# Side chains at a minibinder's interface with lactose-specific EIIA

Target, the PTS system lactose-specific EIIA component from Bacillota: MVKKEEIQSMAFMIISYAGSSFDHFYKSIECARTGDFDSAEREMTLGKEDLKKAHESQTDMLSAETKNEDIPFSIIMTHAQDHLTMAILTERMAKEFVCLYRERGEDRKNG

Starting minibinder, 79 residues: SINFYKLLQQPDGYDELEELVENIENPEEIAEELAEEIEEALEEGGSAASFYKAQFLRAALIIASFLIFIKKLRKRRSQ

A model of the two together, with the target as the first chain:
């Protein structure tokens, strides 16, 4: 049986990794905006690494159900899943922004 | 038929989802299948685990919707 403290601890871990990944994706956009695409790619990679850890934490929680372990309800875990969803979305949006900034830079060089 | 719950638990699951949306002729079918899996998870439910599974799948539906929208926008800009 999974204790409520354990599920809340998993939730805080997810929130921490998702938050760190979000920060990296945001920094990636900022780097691209200033034309520093090497740093933008480095920040994107770091964000993906943190996102993977948040993802693993969630799938570990989900696998406890497969092992016939009772999982208690916690609103903190629901909140953690929202954070993870936002981080995944931000990754995809950051990829779009970086792409747009590259196109802007190429257009300015050709102008 | 794709088992999205199993696919998305893989480390590269969201990259696979993106590839599916980009390559499928009618990507709205992905959103429809995800919605069906969410409904199935909720019908099995009554437990926190079923709810967390439904939330996990709902995240994928949100991301798929975004990817479909971006695909349409990219097509317009390239025209």
């Amino acid at each position: 049986m999974v204790k409520k403290e354990e599920i809340q601890s998993m939730a805080f871990m997810i929130i921490s990794y998702a938050g760190s990944s979000f920060d990296h994706f945001y920094k990636s956009i900022e780097c691209a905006r200033t034309g520093d695409f090497d740093s933008a790619e480095r920040e994107m990679t770091l964000g993906k690494e943190d996102l993977k850890k948040a993802h693993e934490s969630q799938t570990d929680m989900l696998s406890a159900e497969t092992k016939n372990e009772d999982i208690p309800f916690s609103i903190i875990m629901t909140h953690a899943q929202d954070h993870l969803t936002m981080a995944i979305l931000t990754e995809r949006m950051a990829k779009e922004f970086v792409c747009l900034y590259r196109e802007r830079g190429e257009d300015r060089k050709n102008g | 038929s794709i088992n999205f719950y199993k696919l998305l638990q893989q480390p590269d699951g969201y990259d696979e989802l993106e590839e599916l949306v980009e390559n499928i002729e009618n990507p709205e079918e992905i959103a429809e299948e995800l919605a069906e899996e969410i409904e199935e998870a909720l019908e099995e439910g009554g437990s926190a685990a079923s709810f967390y599974k439904a939330q996990f799948l709902r995240a994928a539906l949100i991301i798929a919707s975004f990817l479909i929208f971006i695909k349409k926008l990219r097509k317009r800009r390239s025209q």

The site was mostly helical. Binder helix 4 ran from target F73 and M77, past D82 and T85, to L89, M93 and E96. Binder helix 1 met target H55 and T59, while helix 2 faced target I88, R92 and K95.

All structures and outcomes here were computed, and none was tested experimentally. Each variant was made from the running best, initially the starting design, and compared with it.

## Helices 1 and 2

L8E replaced a helix 1 leucine whose backbone hydrogen-bonded to target H55. Predicted affinity was much lower. The glutamate's backbone bonded to target T59, its side chain met target L62, and contacts shifted elsewhere. A charge beside that leucine may have unsettled the helix's placement.

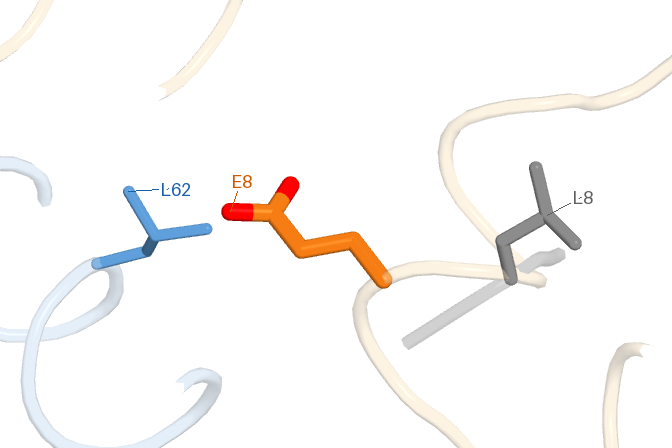
L8E near target L62, with the old side chain gray, the new one orange and the target blue. These views use one predicted model apiece and draw its polar contacts as dashes; the text counts only contacts that most of the models share.

In helix 2, Y14E removed a tyrosine that lay against target I88 and made a backbone hydrogen bond to target R92. The modelled interaction became far weaker. The binder could not be placed reliably, so its new contacts were unknown; glutamate was plausibly a poor cover for isoleucine.

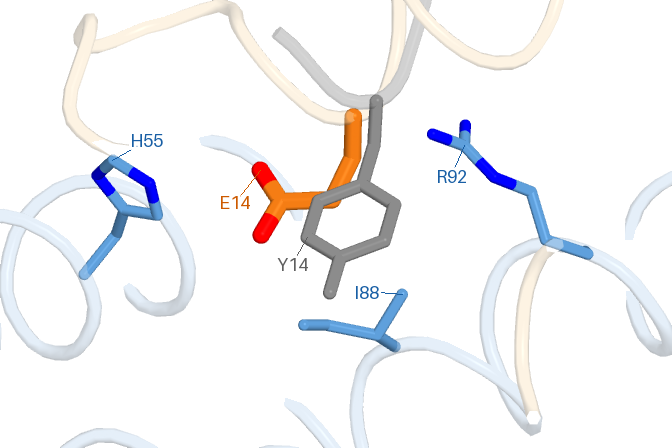
Y14E with target H55, I88 and R92.

## Helix 4 and its surroundings

Q55K changed a helix 4 glutamine that only grazed target T78, Q81 and D82. It was predicted to improve binding and became the running best. The lysine rested on target T78, hydrogen-bonded to its backbone and formed a salt bridge with target D82, which binder R58 gave up. Position 55 seemed the better place for a positive charge facing this aspartate.

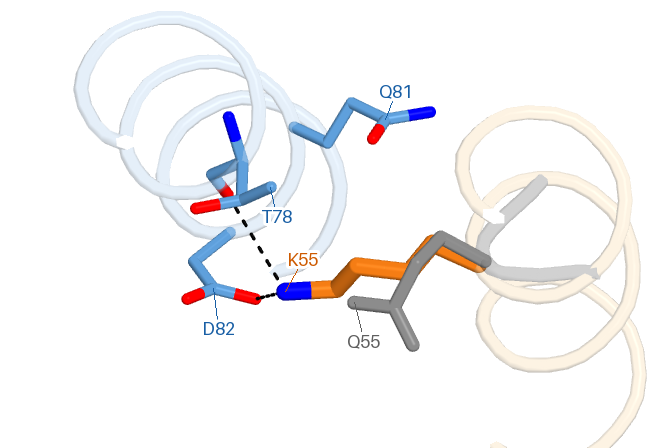
Q55K with target T78, Q81 and D82.

Near the end of helix 4, R74H replaced an arginine that formed a salt bridge with target E96. Predicted affinity hardly moved, and R74 stayed. The histidine hydrogen-bonded to the same glutamate, suggesting that either polar contact would serve.

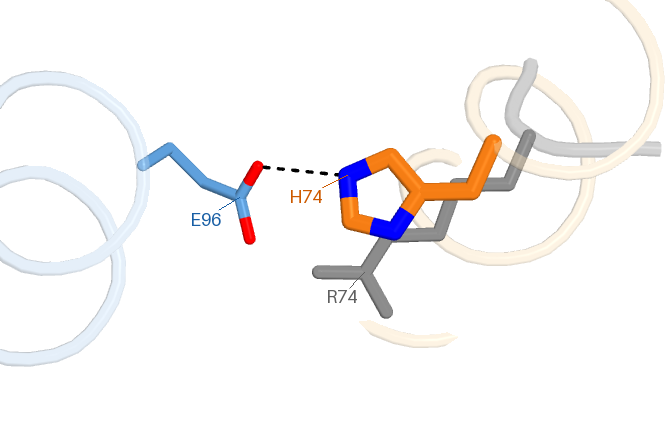
R74H with target E96.

I24V shortened a loop residue that had no lasting contact with the target. The modelled interaction was about as strong, and the substitution was not kept. Valine also stayed off the interface, where one carbon presumably mattered little.

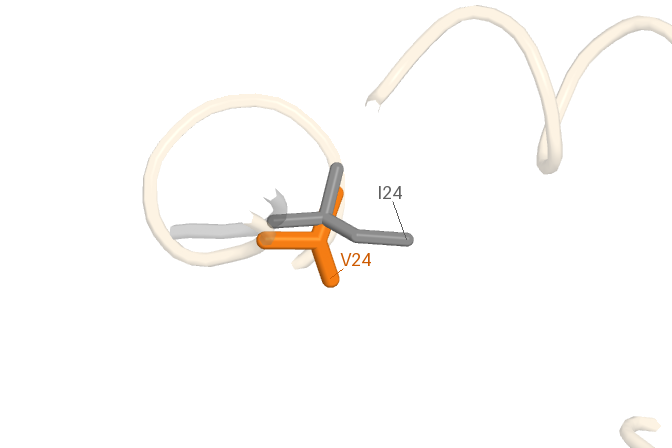
I24V, with no target residue near enough to show.

On helix 4, F56V removed a ring that lay against target Q58 and L62. Predicted binding was essentially unchanged, so the running best stood. Valine only brushed those residues, but binder Y5 now reached target L62 and binder K55 met target Q81, perhaps compensating.

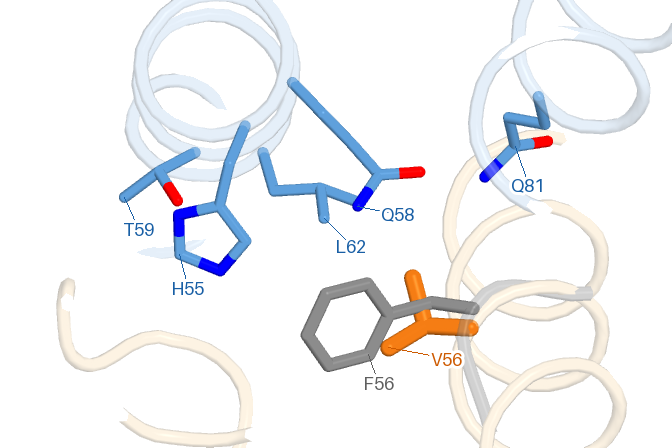
F56V with target H55, Q58, T59, L62 and Q81.

Another variant paired Y5F, at a helix 1 tyrosine that skimmed target L62, with F56I, at the ring touching target Q58 and L62. Predicted affinity stayed level, and neither was retained. Binder F5 covered target L62 and binder I56 touched target Q58, apparently dividing the old ring's work.

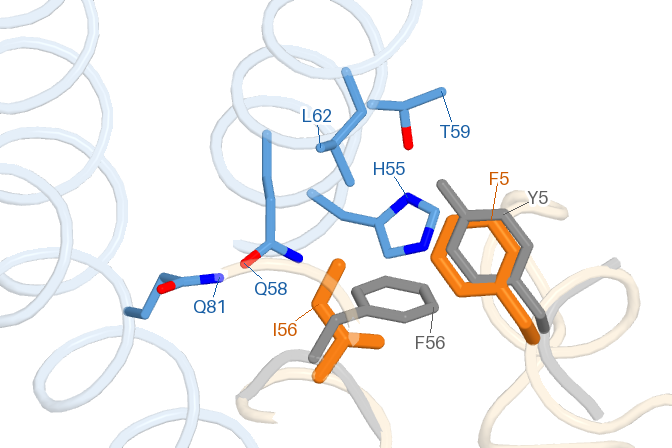
Y5F and F56I with target H55, Q58, T59, L62 and Q81.

A60G removed the methyl group of a helix 4 alanine with no regular target contact. The modelled interaction got stronger, and A60G joined Q55K in the running best. Glycine made no regular contact either, and binder Y14 lost its backbone bond to target R92. The contacts did not explain the gain.

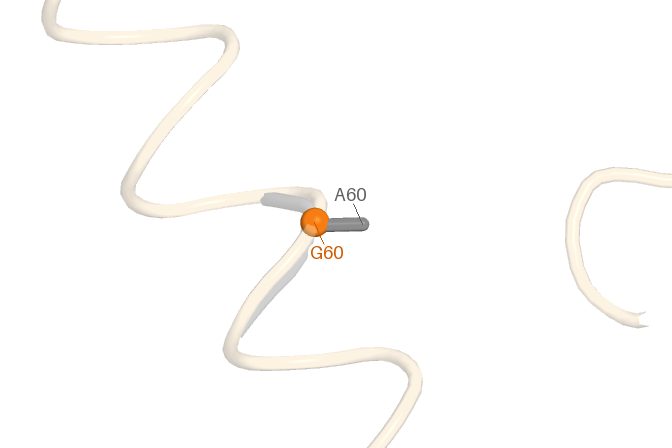
A60G, with no target residue within drawing range.

## The helix 1 edge and the nonpolar patches

K6D and Q9L came together in helix 1, where the lysine had no stable target partner and the glutamine leaned on target T59. The pair made little difference to predicted binding and was dropped. Aspartate stayed off the target and leucine kept the contact with T59, leaving the interface much as before.

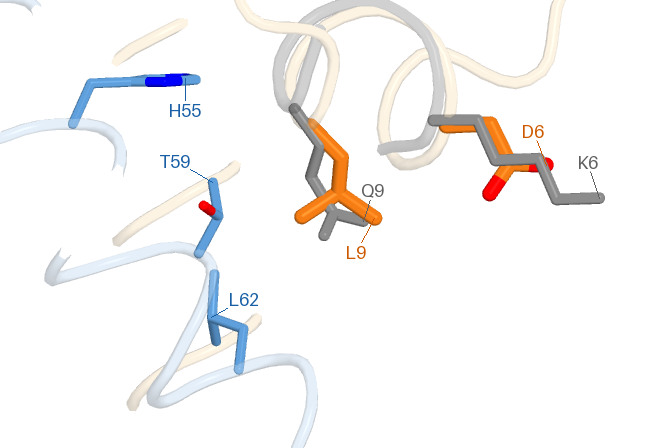
K6D and Q9L with target H55, T59 and L62.

Q9L alone replaced that same glutamine beside target T59. Predicted affinity was again similar, and the running best remained. Leucine touched target T59 and L62, but the added nonpolar contact seemed to be worth little.

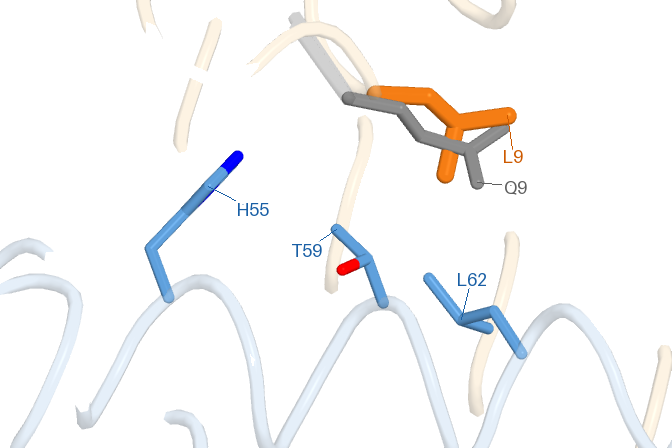
Q9L with target H55, T59 and L62.

Q9I, also facing target T59, was combined with F66S, at a helix 4 ring that spanned target L89, R92 and M93. Together they were predicted to impair binding severely. Isoleucine preserved the contact with target T59, whereas serine scarcely reached target L89. Uncovering that largely nonpolar patch was the likelier cause, although neither substitution was tried alone.

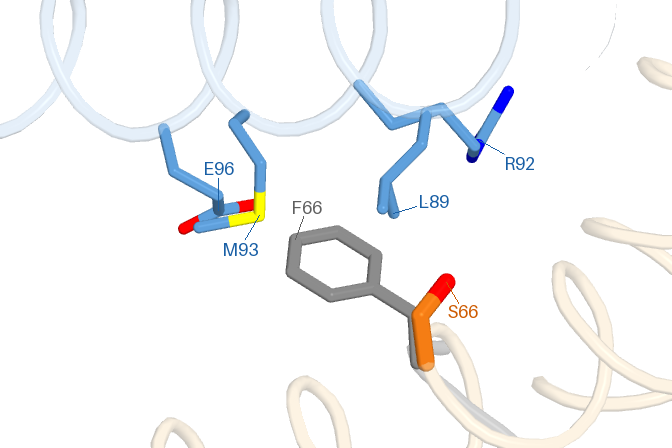
F66S with target L89, R92, M93 and E96.

Q10Y enlarged a loop residue that lightly touched target H55. The modelled interaction held about steady, and Q10 was kept. The tyrosine lay among target K48, L51, K52, H55, I88 and E91, hydrogen-bonding to the last, while binder Q9 lost its packing against target T59. Why the broader contact brought no predicted benefit was unclear.

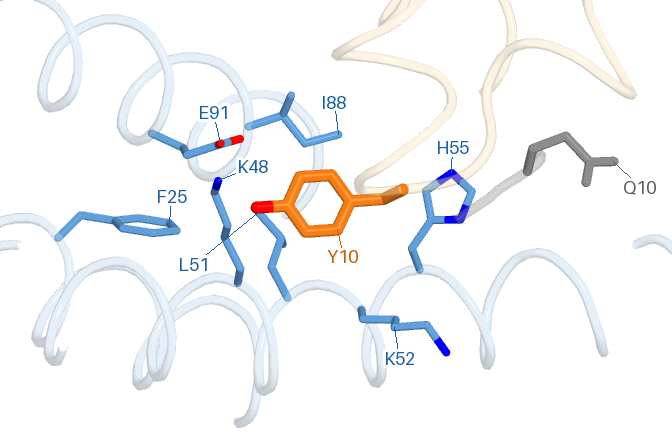
Q10Y, with the old binder overlaid on the new pose, among target F25, K48, L51, K52, H55, I88 and E91.

F56H exchanged the phenyl ring beside target Q58 and L62 for an imidazole. Predicted affinity was lower, although histidine kept both contacts and added a hydrogen bond to target Q58. Since valine and isoleucine had been tolerated, the cost probably came from partly burying a polar group rather than from reduced size.

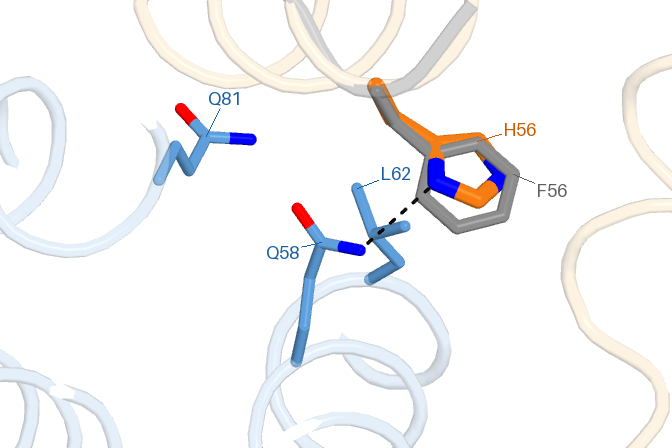
F56H with target Q58, L62 and Q81.

Y14L replaced the helix 2 tyrosine, which still rested on target I88. The modelled interaction weakened sharply. Leucine also touched that isoleucine, while backbone bonding to target H55 moved from binder L8 to Q9 and Q10. With both glutamate and leucine faring badly, tyrosine's shape may have helped position this part of the binder.

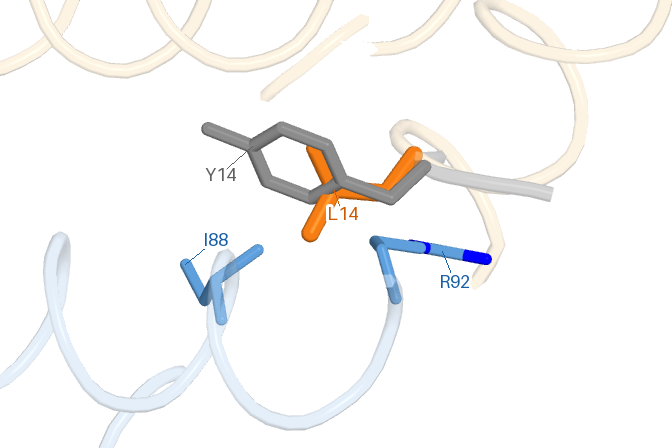
Y14L with target I88 and R92.

## Along the face of helix 4

F56V, at the ring against target Q58 and L62, was next paired with R58M, at an arginine by now without a consistent target contact. Predicted affinity was higher, and both entered the running best. Valine made only glancing contacts, methionine made no steady ones, and binder Y5 settled against target L62. F56V alone had been neutral before A60G, so removing an unneeded charge may have helped, but R58M was never isolated.

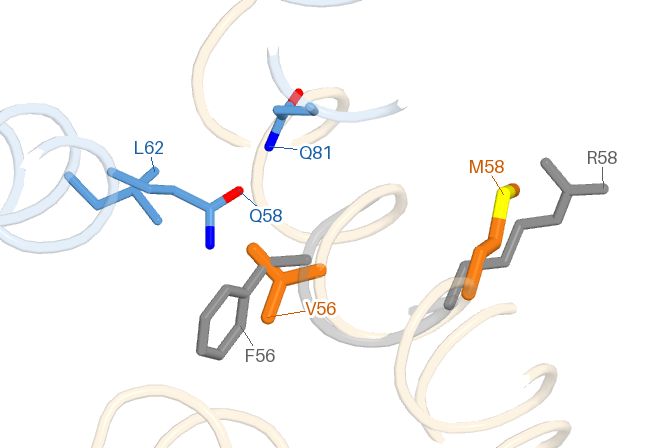
F56V and R58M with target Q58, L62 and Q81.

A49R and R74H changed an alanine touching target E65 and the arginine paired with target E96. Predicted binding was about the same, and neither was adopted. Binder R49 hydrogen-bonded to the backbones of target T66 and E69 and lay along target K67 and I71, while binder H74 hydrogen-bonded to target E96. These contacts apparently offered no more than those they replaced.

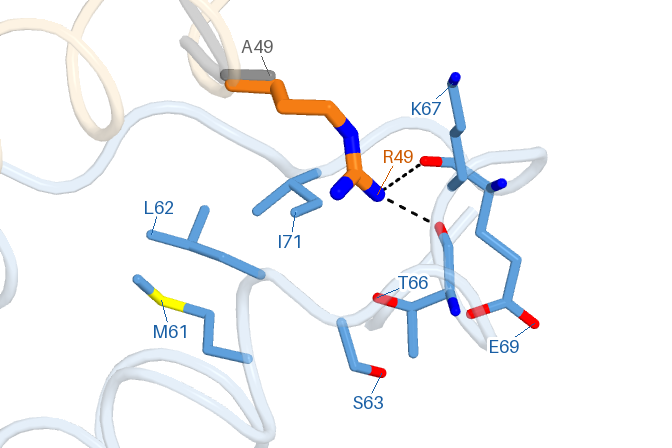
A49R with target M61, L62, S63, T66, K67, E69 and I71.

## The whole interface

The best design carried Q55K, F56V, R58M and A60G, and its predicted affinity was far higher than that of the start, with a confidently modelled interface.

Final sequence: SINFYKLLQQPDGYDELEELVENIENPEEIAEELAEEIEEALEEGGSAASFYKAKVLMAGLIIASFLIFIKKLRKRRSQ

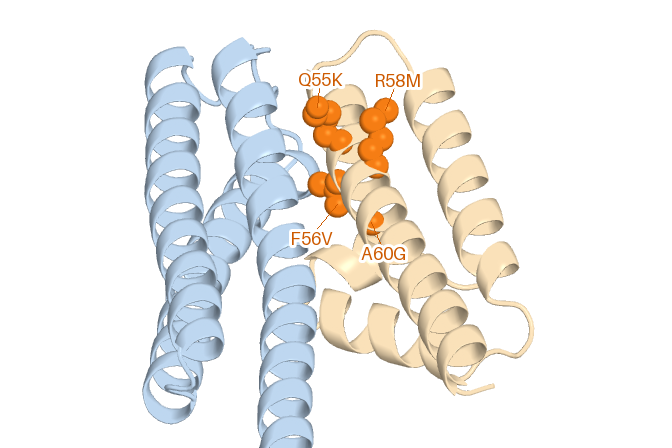
The final complex, with the target pale blue, the binder pale orange and the substituted side chains as orange spheres.

The predictions favored a mostly nonpolar face on helix 4. Binder Y52 sat among target M61, I71, M77, T78 and Q81, with binder A48 on target F73, A59 on target T85 and I63 on target I88 and L89, although these binder positions were never varied. Charges complemented that face: lysine at binder position 55 for target D82, arginine or histidine at 74 for target E96, and the untested binder acids D15 and E18 for the target's basic R92 and K95.

They also favored tyrosine at binder position 14, probably a large nonpolar side chain at 66, and a nonpolar one at 56, where a small one sufficed. Glycine at 60 and methionine at 58, the latter alongside V56, belonged to the best predicted combination without steadily touching the target. The changes to avoid were glutamate at binder position 8, glutamate or leucine at 14, histidine at 56 and probably serine at 66. Extra contacts from binder positions 9, 10 and 49 brought no predicted gain.